The target was a cell surface protein from Myxococcota, or possibly one domain of it. Its site consisted of loops, where aromatic and aliphatic side chains lay among charged groups and exposed backbone. The binder was a 66-residue miniprotein that met this surface chiefly with its third helix.

Target sequence: MVPDDTFATKVVSYTKGACGGFGASFLPSIVLGPPAGAGDQAGSLDVVSLGNGGEIVLSVEPNAIVDGPGNDFVVFENAFFAGGDRSLPFVDLGEVSVSDDGVTWVTFPCTATAAPYGSCAGWSPVYSAPDNGISPLEDRAGGDRFDLATIGVTRAKLVRIRDKGTKACSPGLTSNGFDLDALAVLHGAH

Starting binder: QIFFDFDTDDPEKFLEIMKDFIDTYRDELSPAQLNAMQKQLNEPNKKYQKFMFTKMAQYFLSDLNQ

Here is the predicted structure of the unmutated complex.
């Protein structure tokens, strides 16, 4: 099992972008706690869709993410191949920023337009799920991993994710954009 | 611009919306895109069907508008 303070503890804010909002009626709990990944051949319903240009801010308090060897936290999205077809990748990128005080934010670069997407969130499938024997902390859990050292940060209590996309919108679409499943701390302060 | 209205909880109406979408874009979708959408017509879990078809629609519509 993972430490009790592994996951985000609070949704500080959620700002729905266009055609987002799938799962938002279950905030905060649907994005707190472990991921419920469906692997790379199917999507998961255990997510909140940000919508075009939407944003979510999570707190890990009273824990903090600290700079340790290698990656320091992981963001679990919902990337997969439509119908299991590897020619149809579903990737909704999110720009990730961190803050220790909620005022000063430092952003991981997210400028790639094709794989590999570097320090963007939202492009690695999620394989860890409750009771499937895959710890959210191990490499095979999937998700997108972030190293605070690469942006010169030593400690952060808050993670901000902003949807990068401008996907088409029609009435009744609520699943546009980045789908947040979970956030896990790999190197905690307590 | 494409004005399909996906806002219904009636599975029978949603099935017709999916069929209309596929018929409208049959000649513009790739064979892989078309196959993936047609498979969703037979998805027994209607909540998952709606989620997956609408996600495919947003992606494939965005691809067509490039």
């Amino acid at each position: 099992m993972v430490p009790d303070d592994t996951f985000a503890t609070k949704v500080v804010s959620y700002t729905k972008g266009a055609c987002g909002g799938f799962g938002a009626s279950f905030l905060p709990s649907i994005v707190l706690g472990p991921p419920a990944g469906a692997g790379d051949q199917a999507g998961s319903l255990d997510v909140v869709s940000l919508g075009n240009g939407g944003e979510i801010v999570l707190s890990v308090e009273p824990n903090a993410i600290v700079d340790g060897p290698g990656n320091d936290f992981v963001v679990f999205e919902n990337a997969f191949f439509a119908g299991g077809d590897r020619s149809l990748p579903f990737v909704d990128l999110g720009e990730v920023s961190v803050s220790d005080d909620g005022v000063t934010w430092v952003t991981f670069p997210c400028t790639a337009t094709a794989a590999p997407y570097g320090s963007c969130a939202g492009w690695s499938p999620v394989y860890s799920a409750p009771d499937n024997g895959i710890s959210p902390l191990e490499d095979r859990a999937g998700g997108d991993r972030f190293d605070l050292a690469t942006i010169g940060v030593t400690r952060a209590k808050l993670v901000r994710i902003r949807d990068k996309g401008t996907k088409a919108c029609s009435p009744g679409l609520t699943s546009n954009g980045f789908d947040l499943d979970a956030l896990a701390v790999l190197h905690g302060a307590h | 611009q494409i004005f399909f209205d996906f806002d219904t909880d009636d599975p029978e109406k949603f099935l017709e919306i999916m069929k209309d979408f596929i018929d409208t874009y049959r000649d513009e979708l790739s064979p892989a895109q078309l196959n993936a959408m047609q498979k969703q017509l037979n998805e027994p879990n209607k909540k998952y069907q709606k989620f997956m078809f609408t996600k495919m629609a947003q992606y494939f519509l965005s691809d067509l508008n490039q």

All structures and binding outcomes described here were computed, and none was measured. Each step applied one or more substitutions to the running best, initially the starting binder.

The first step combined Y48T, F51A and Y59K in the third helix. Y48 had hydrogen-bonded to the backbone of target G43, F51 had rested against target F22, L45 and S175, and Y59 had engaged the target's F90–D92 stretch and K167. Together the substitutions severely impaired predicted binding. No reliable pose emerged, plausibly because so much aromatic surface was removed at once.

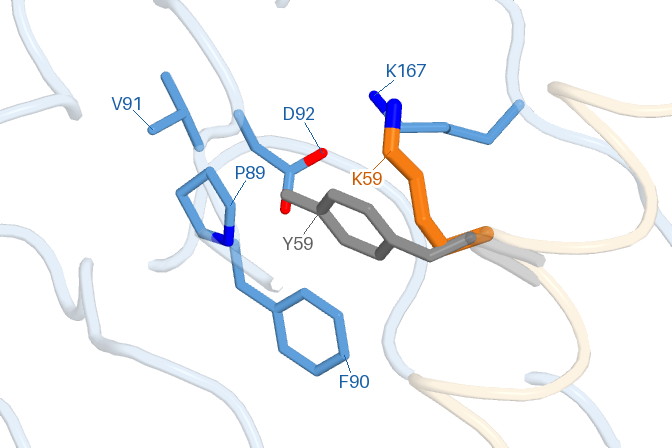
Y59K laid onto the earlier pose near target F90, D92 and K167, with the old side chain gray, the new one orange and target residues blue. Here and below, any dashes link polar atoms that lie close in one sampled model; some don't hold up in repeat predictions, and the text doesn't count them.

M37L altered a second-helix residue that had no stable contact with the target. It raised predicted affinity and became the running best. L37 made no stable contact either, but binder K39 and K55 gained hydrogen bonds to the backbone of target G83 and G177, respectively, while Y59 lost its bonds to target D92. The benefit was presumably indirect, perhaps through helix packing.

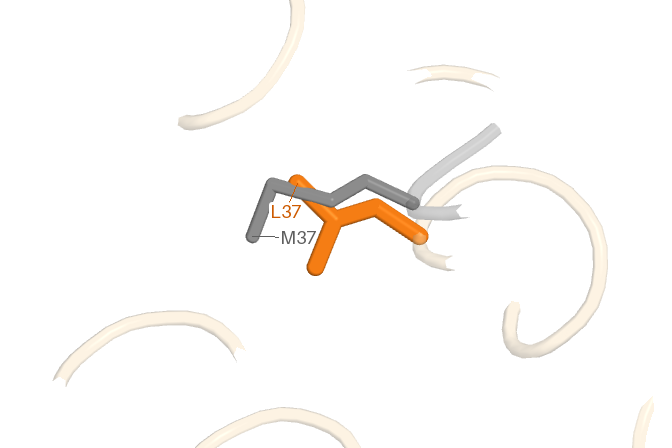
M37L, with no target residue close enough to be drawn.

Next came F3L, F51Y and K55Q. F3 had grazed target S170, F51 had occupied the target's F22–L45 patch, and K55 had formed salt bridges with target D92 and D179. Predicted binding strength fell far below that of the running best, and the binder could not be placed with confidence. Losing the charge was a likely cause, though a hydroxyl on the hydrophobic patch may also have cost something.

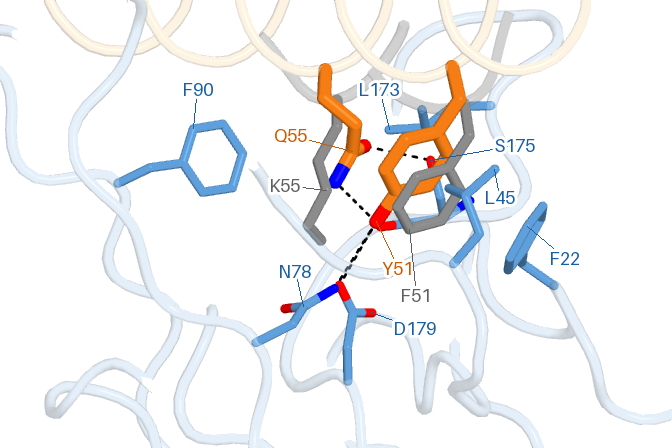
F51Y and K55Q near target F22, L45, F90 and D179.

K47Y, K55E and F60T replaced residues that had contacted target F22 and L45, the target's aspartate pair, and target L88, respectively. This variant lost much of its predicted affinity and had no dependable pose. Glutamate would have faced like charges, an unfavorable arrangement, although its effect was not isolated.

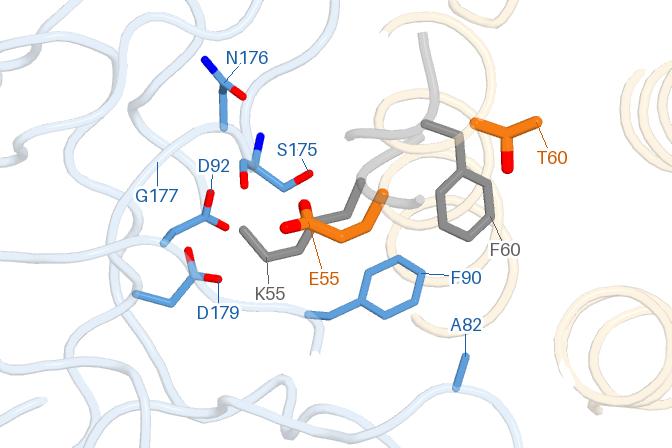
K55E and F60T near target F90, D92 and D179.

The following step brought K47A, Q58N and S62N. K47 had lain against target F22 and L45, Q58 against target L173 and N176, and S62 against target K167, with a hydrogen bond to the backbone of target A168. The modelled complex became more stable, and all three were carried forward. A47 only brushed target L45, whereas N58 hydrogen-bonded to target S170 and the backbone of A168. N62 kept serine's bond and added packing on target A168. Short amides appeared to suit this loop's exposed backbone, but no single substitution could be credited.

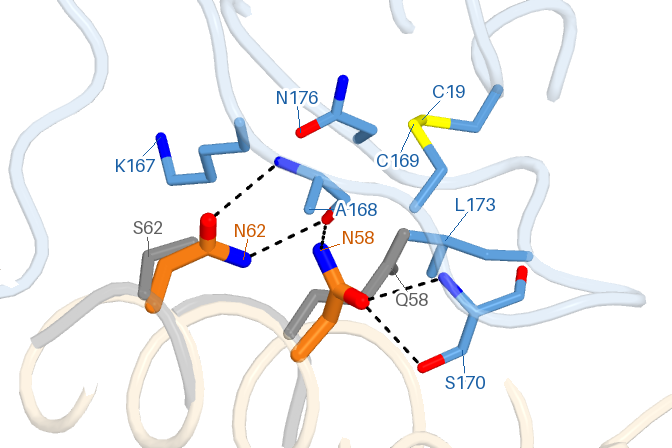
Q58N and S62N near target K167, A168, S170 and L173.

A32T, M56W and Y59L were then made together. A32 had touched target L88, M56 had covered target A82 and F90, and Y59 had lain against target F90 and K167. Predicted engagement was greatly reduced relative to the running best, with no credible pose. Tryptophan may have been too bulky, and leucine, like lysine earlier, removed the ring at position 59.

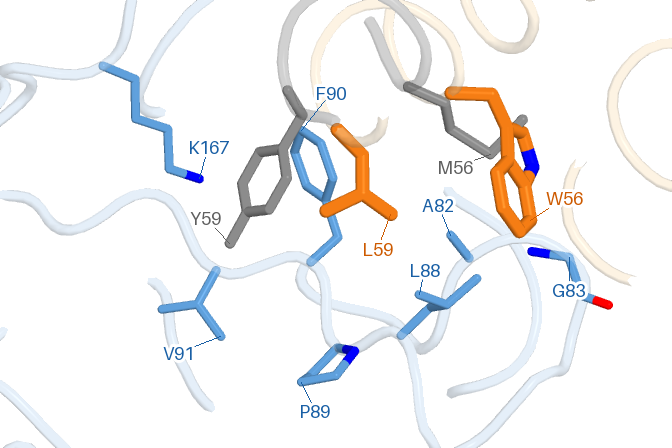
Y59L and M56W near target A82, F90 and K167.

A32G, Y59H and D63E revisited the contacts of A32 with target L88 and of Y59 with target F90, V91 and K167; D63 had no stable partner. The set improved predicted binding and became the running best. H59 stayed against target F90 and hydrogen-bonded to target K167, while G32 barely reached the target and E63 remained free. Histidine offers both a flat ring and a hydrogen-bond acceptor, which may explain the gain, although it was not tested alone.

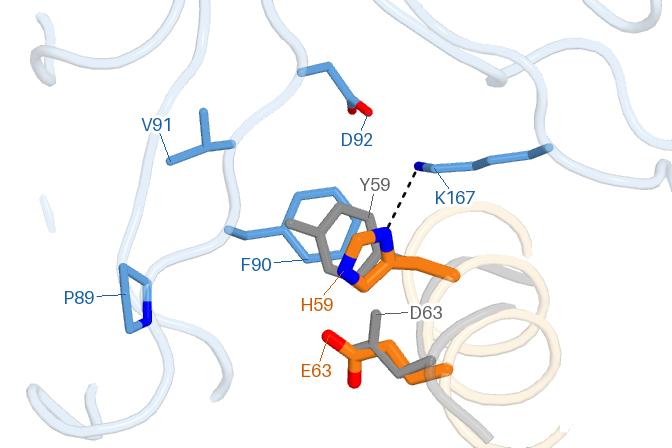
Y59H and D63E near target F90, D92 and K167.

In the next step, D27E, G32A and K39L changed a residue without stable contacts, a glycine skimming target D85 and L88, and the lysine bonded to the backbone of target G83. Predicted affinity stayed about the same, so the running best was retained. A32 regained packing on target L88, and L39 exchanged the hydrogen bond for simple contact. Either these positions were tolerant or their effects cancelled.

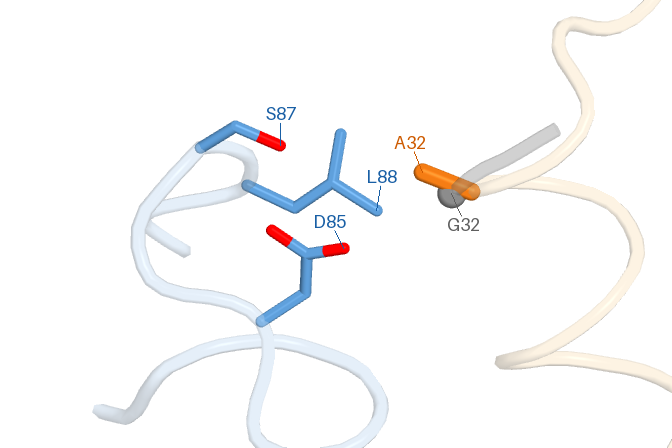
G32A near target D85, S87 and L88.

G32A was tried again with F4R and Q38E. G32 had skimmed target L88, F4 had lightly touched target S170 and P171, and Q38 had no lasting contact. Predicted binding strength was lower than for the running best. A32 again met target L88, but R4 had no stable partner, binder M56 left target F80, and H59 lost its bond to target K167. The tolerance of G32A in the previous step cast suspicion on its companions.

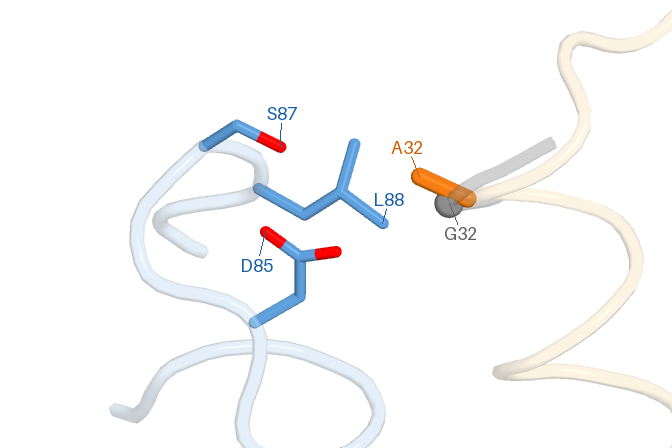
G32A near target D85, S87 and L88.

D23E, K39L and N42D replaced the lysine bonded to target G83 and two residues without stable target contacts. The variant lost predicted affinity. L39 again rested against target G83, the new acidic residues found no partners, and binder H59 no longer bonded to target K167. A more negative binder may have suited this aspartate-bearing site less well, but the contacts did not settle the cause.

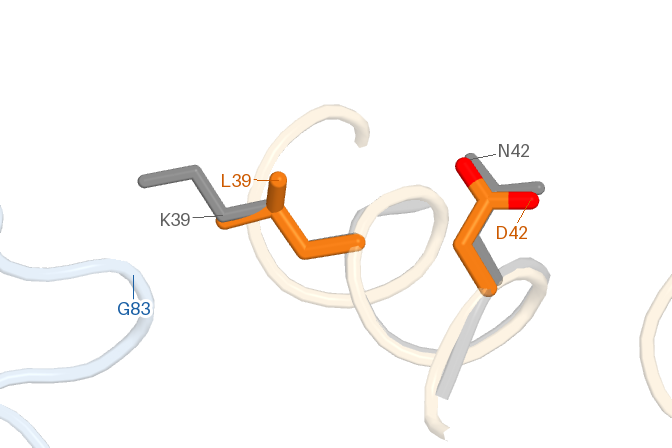
K39L and N42D near target G83.

F4E, F6Y and K55I followed. F4 and F6 had lain along target S170 and P171, with F6 making a backbone-to-backbone hydrogen bond to the proline, and K55 had paired with the target's aspartates. The complex was predicted to be far less stable, and no trustworthy pose was found. Isoleucine could not supply lysine's charge, though the loop substitutions may have contributed.

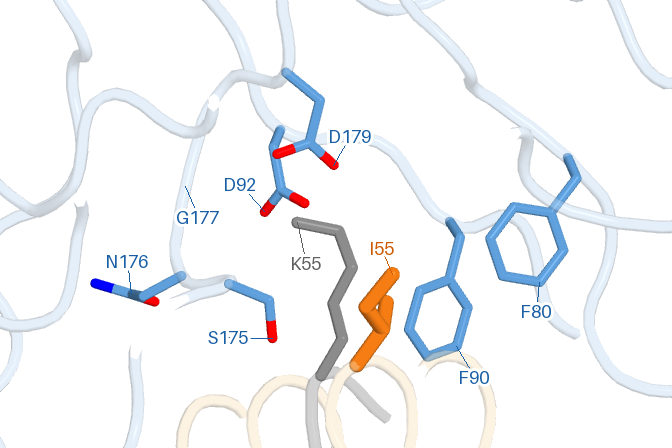
K55I near target F90, D92 and D179.

F6V alone changed the residue that packed on target S170 and bonded to the backbone of target P171. Predicted engagement dropped sharply. V6 held no stable contact, and farther away binder F51 lost target V47 and H59 lost its bond to target K167. Even the backbone bond disappeared, suggesting that the large ring had held the binder's N-terminal loop in position.

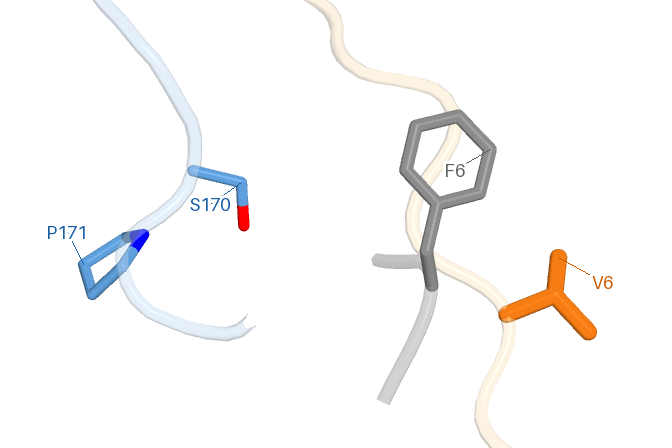
F6V near target S170 and P171.

F3H, Y48L and N62D came next. F3 had brushed the target's C169–P171 segment, Y48 had contacted target G43 and L45, and N62 had met target K167 and A168. These substitutions impaired predicted binding. H3 settled against target P171, but L48 kept only target L45, and D62 lost packing on target A168 without forming a salt bridge to K167. Loss of the tyrosine's hydrogen bond to target G43 was one plausible cause.

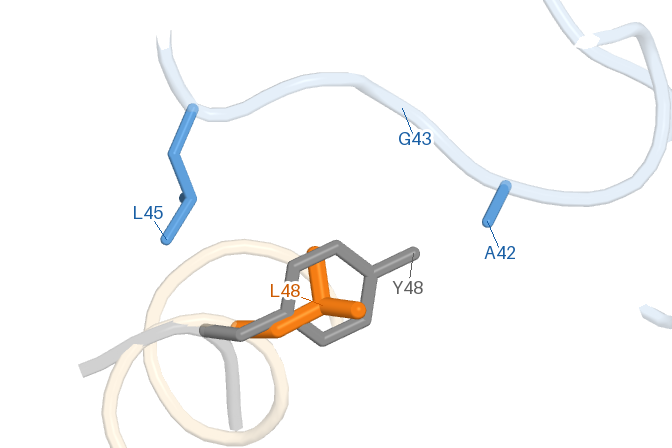
Y48L near target A42, G43 and L45.

L61N changed a third-helix residue that only just reached target S170. It lowered predicted affinity. N61 made no stable target contact, and the rest of the interface was essentially unchanged, so the contacts explained little. Leucine may have supported the binder's own fold, since asparagine is more polar and a poorer helix former.

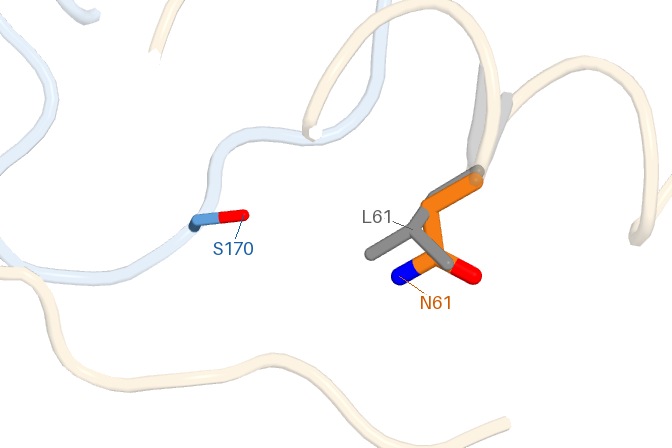
L61N near target S170.

F4R was then made by itself, replacing the ring that grazed target S170 and P171. Binding was predicted to be weaker than for the running best. R4 still brushed target P171, but binder H59 lost its bond to target K167, as in the earlier F4R variant. This substitution could therefore have accounted for that decline too, perhaps by loosening the binder's packing.

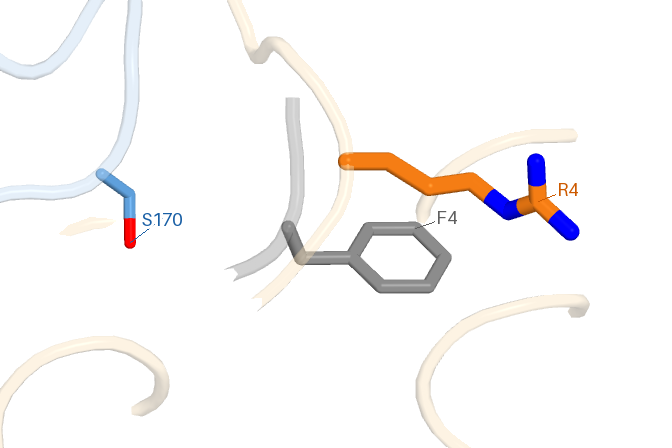
F4R near target S170.

F3L, M52V and K55F altered a light contact with the target's C169–P171 segment, a methionine lying against target G43 and F80, and the salt-bridging lysine. The variant lost a great deal of predicted affinity and yielded no reliable pose. Phenylalanine could not pair with the target's aspartates, and the shorter valine may have fallen short of target F80.

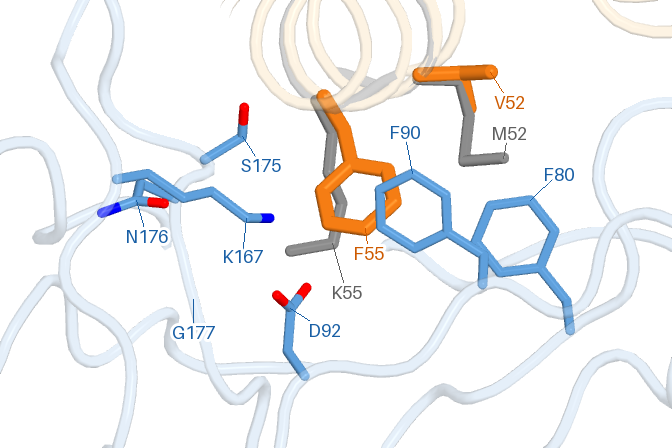
K55F and M52V laid onto the earlier pose near target F80, F90 and D92.

The best design overall carried A32G, M37L, K47A, Q58N, Y59H, S62N and D63E. It had a confidently modelled interface and was predicted to bind far better than the starting binder.

Final binder: QIFFDFDTDDPEKFLEIMKDFIDTYRDELSPGQLNALQKQLNEPNKAYQKFMFTKMANHFLNELNQ

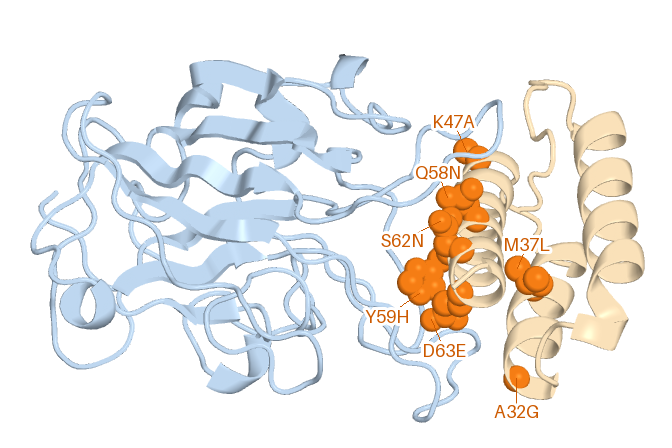
The final complex, with the target pale blue, the binder pale orange and side chains that differ from the start shown as orange spheres.

For this target, the predictions favored a third helix with lysine at position 55, reaching target D92 and D179 and the backbone of target S175 and G177. Every variant without that lysine fared far worse, although each carried other substitutions. Around it, the favored design placed F51 on target F22, L45 and V47, flexible methionines 52 and 56 over target F80, A82 and F90, and Y48 against the backbone of target G43. Asparagines at 58 and 62 suited the target's A168–S170 backbone, and a ring at 59, histidine in the best design, suited target F90 and K167.

Away from that core, the predictions favored F6 beside target S170 and P171, and hydrophobic residues at binder positions 4, 37 and 61 despite their slight or absent target contacts. They argued most directly against valine at 6, arginine at 4 and asparagine at 61, and, on the evidence of combined substitutions, against removing the charge at 55 or the rings at 48, 51 and 59.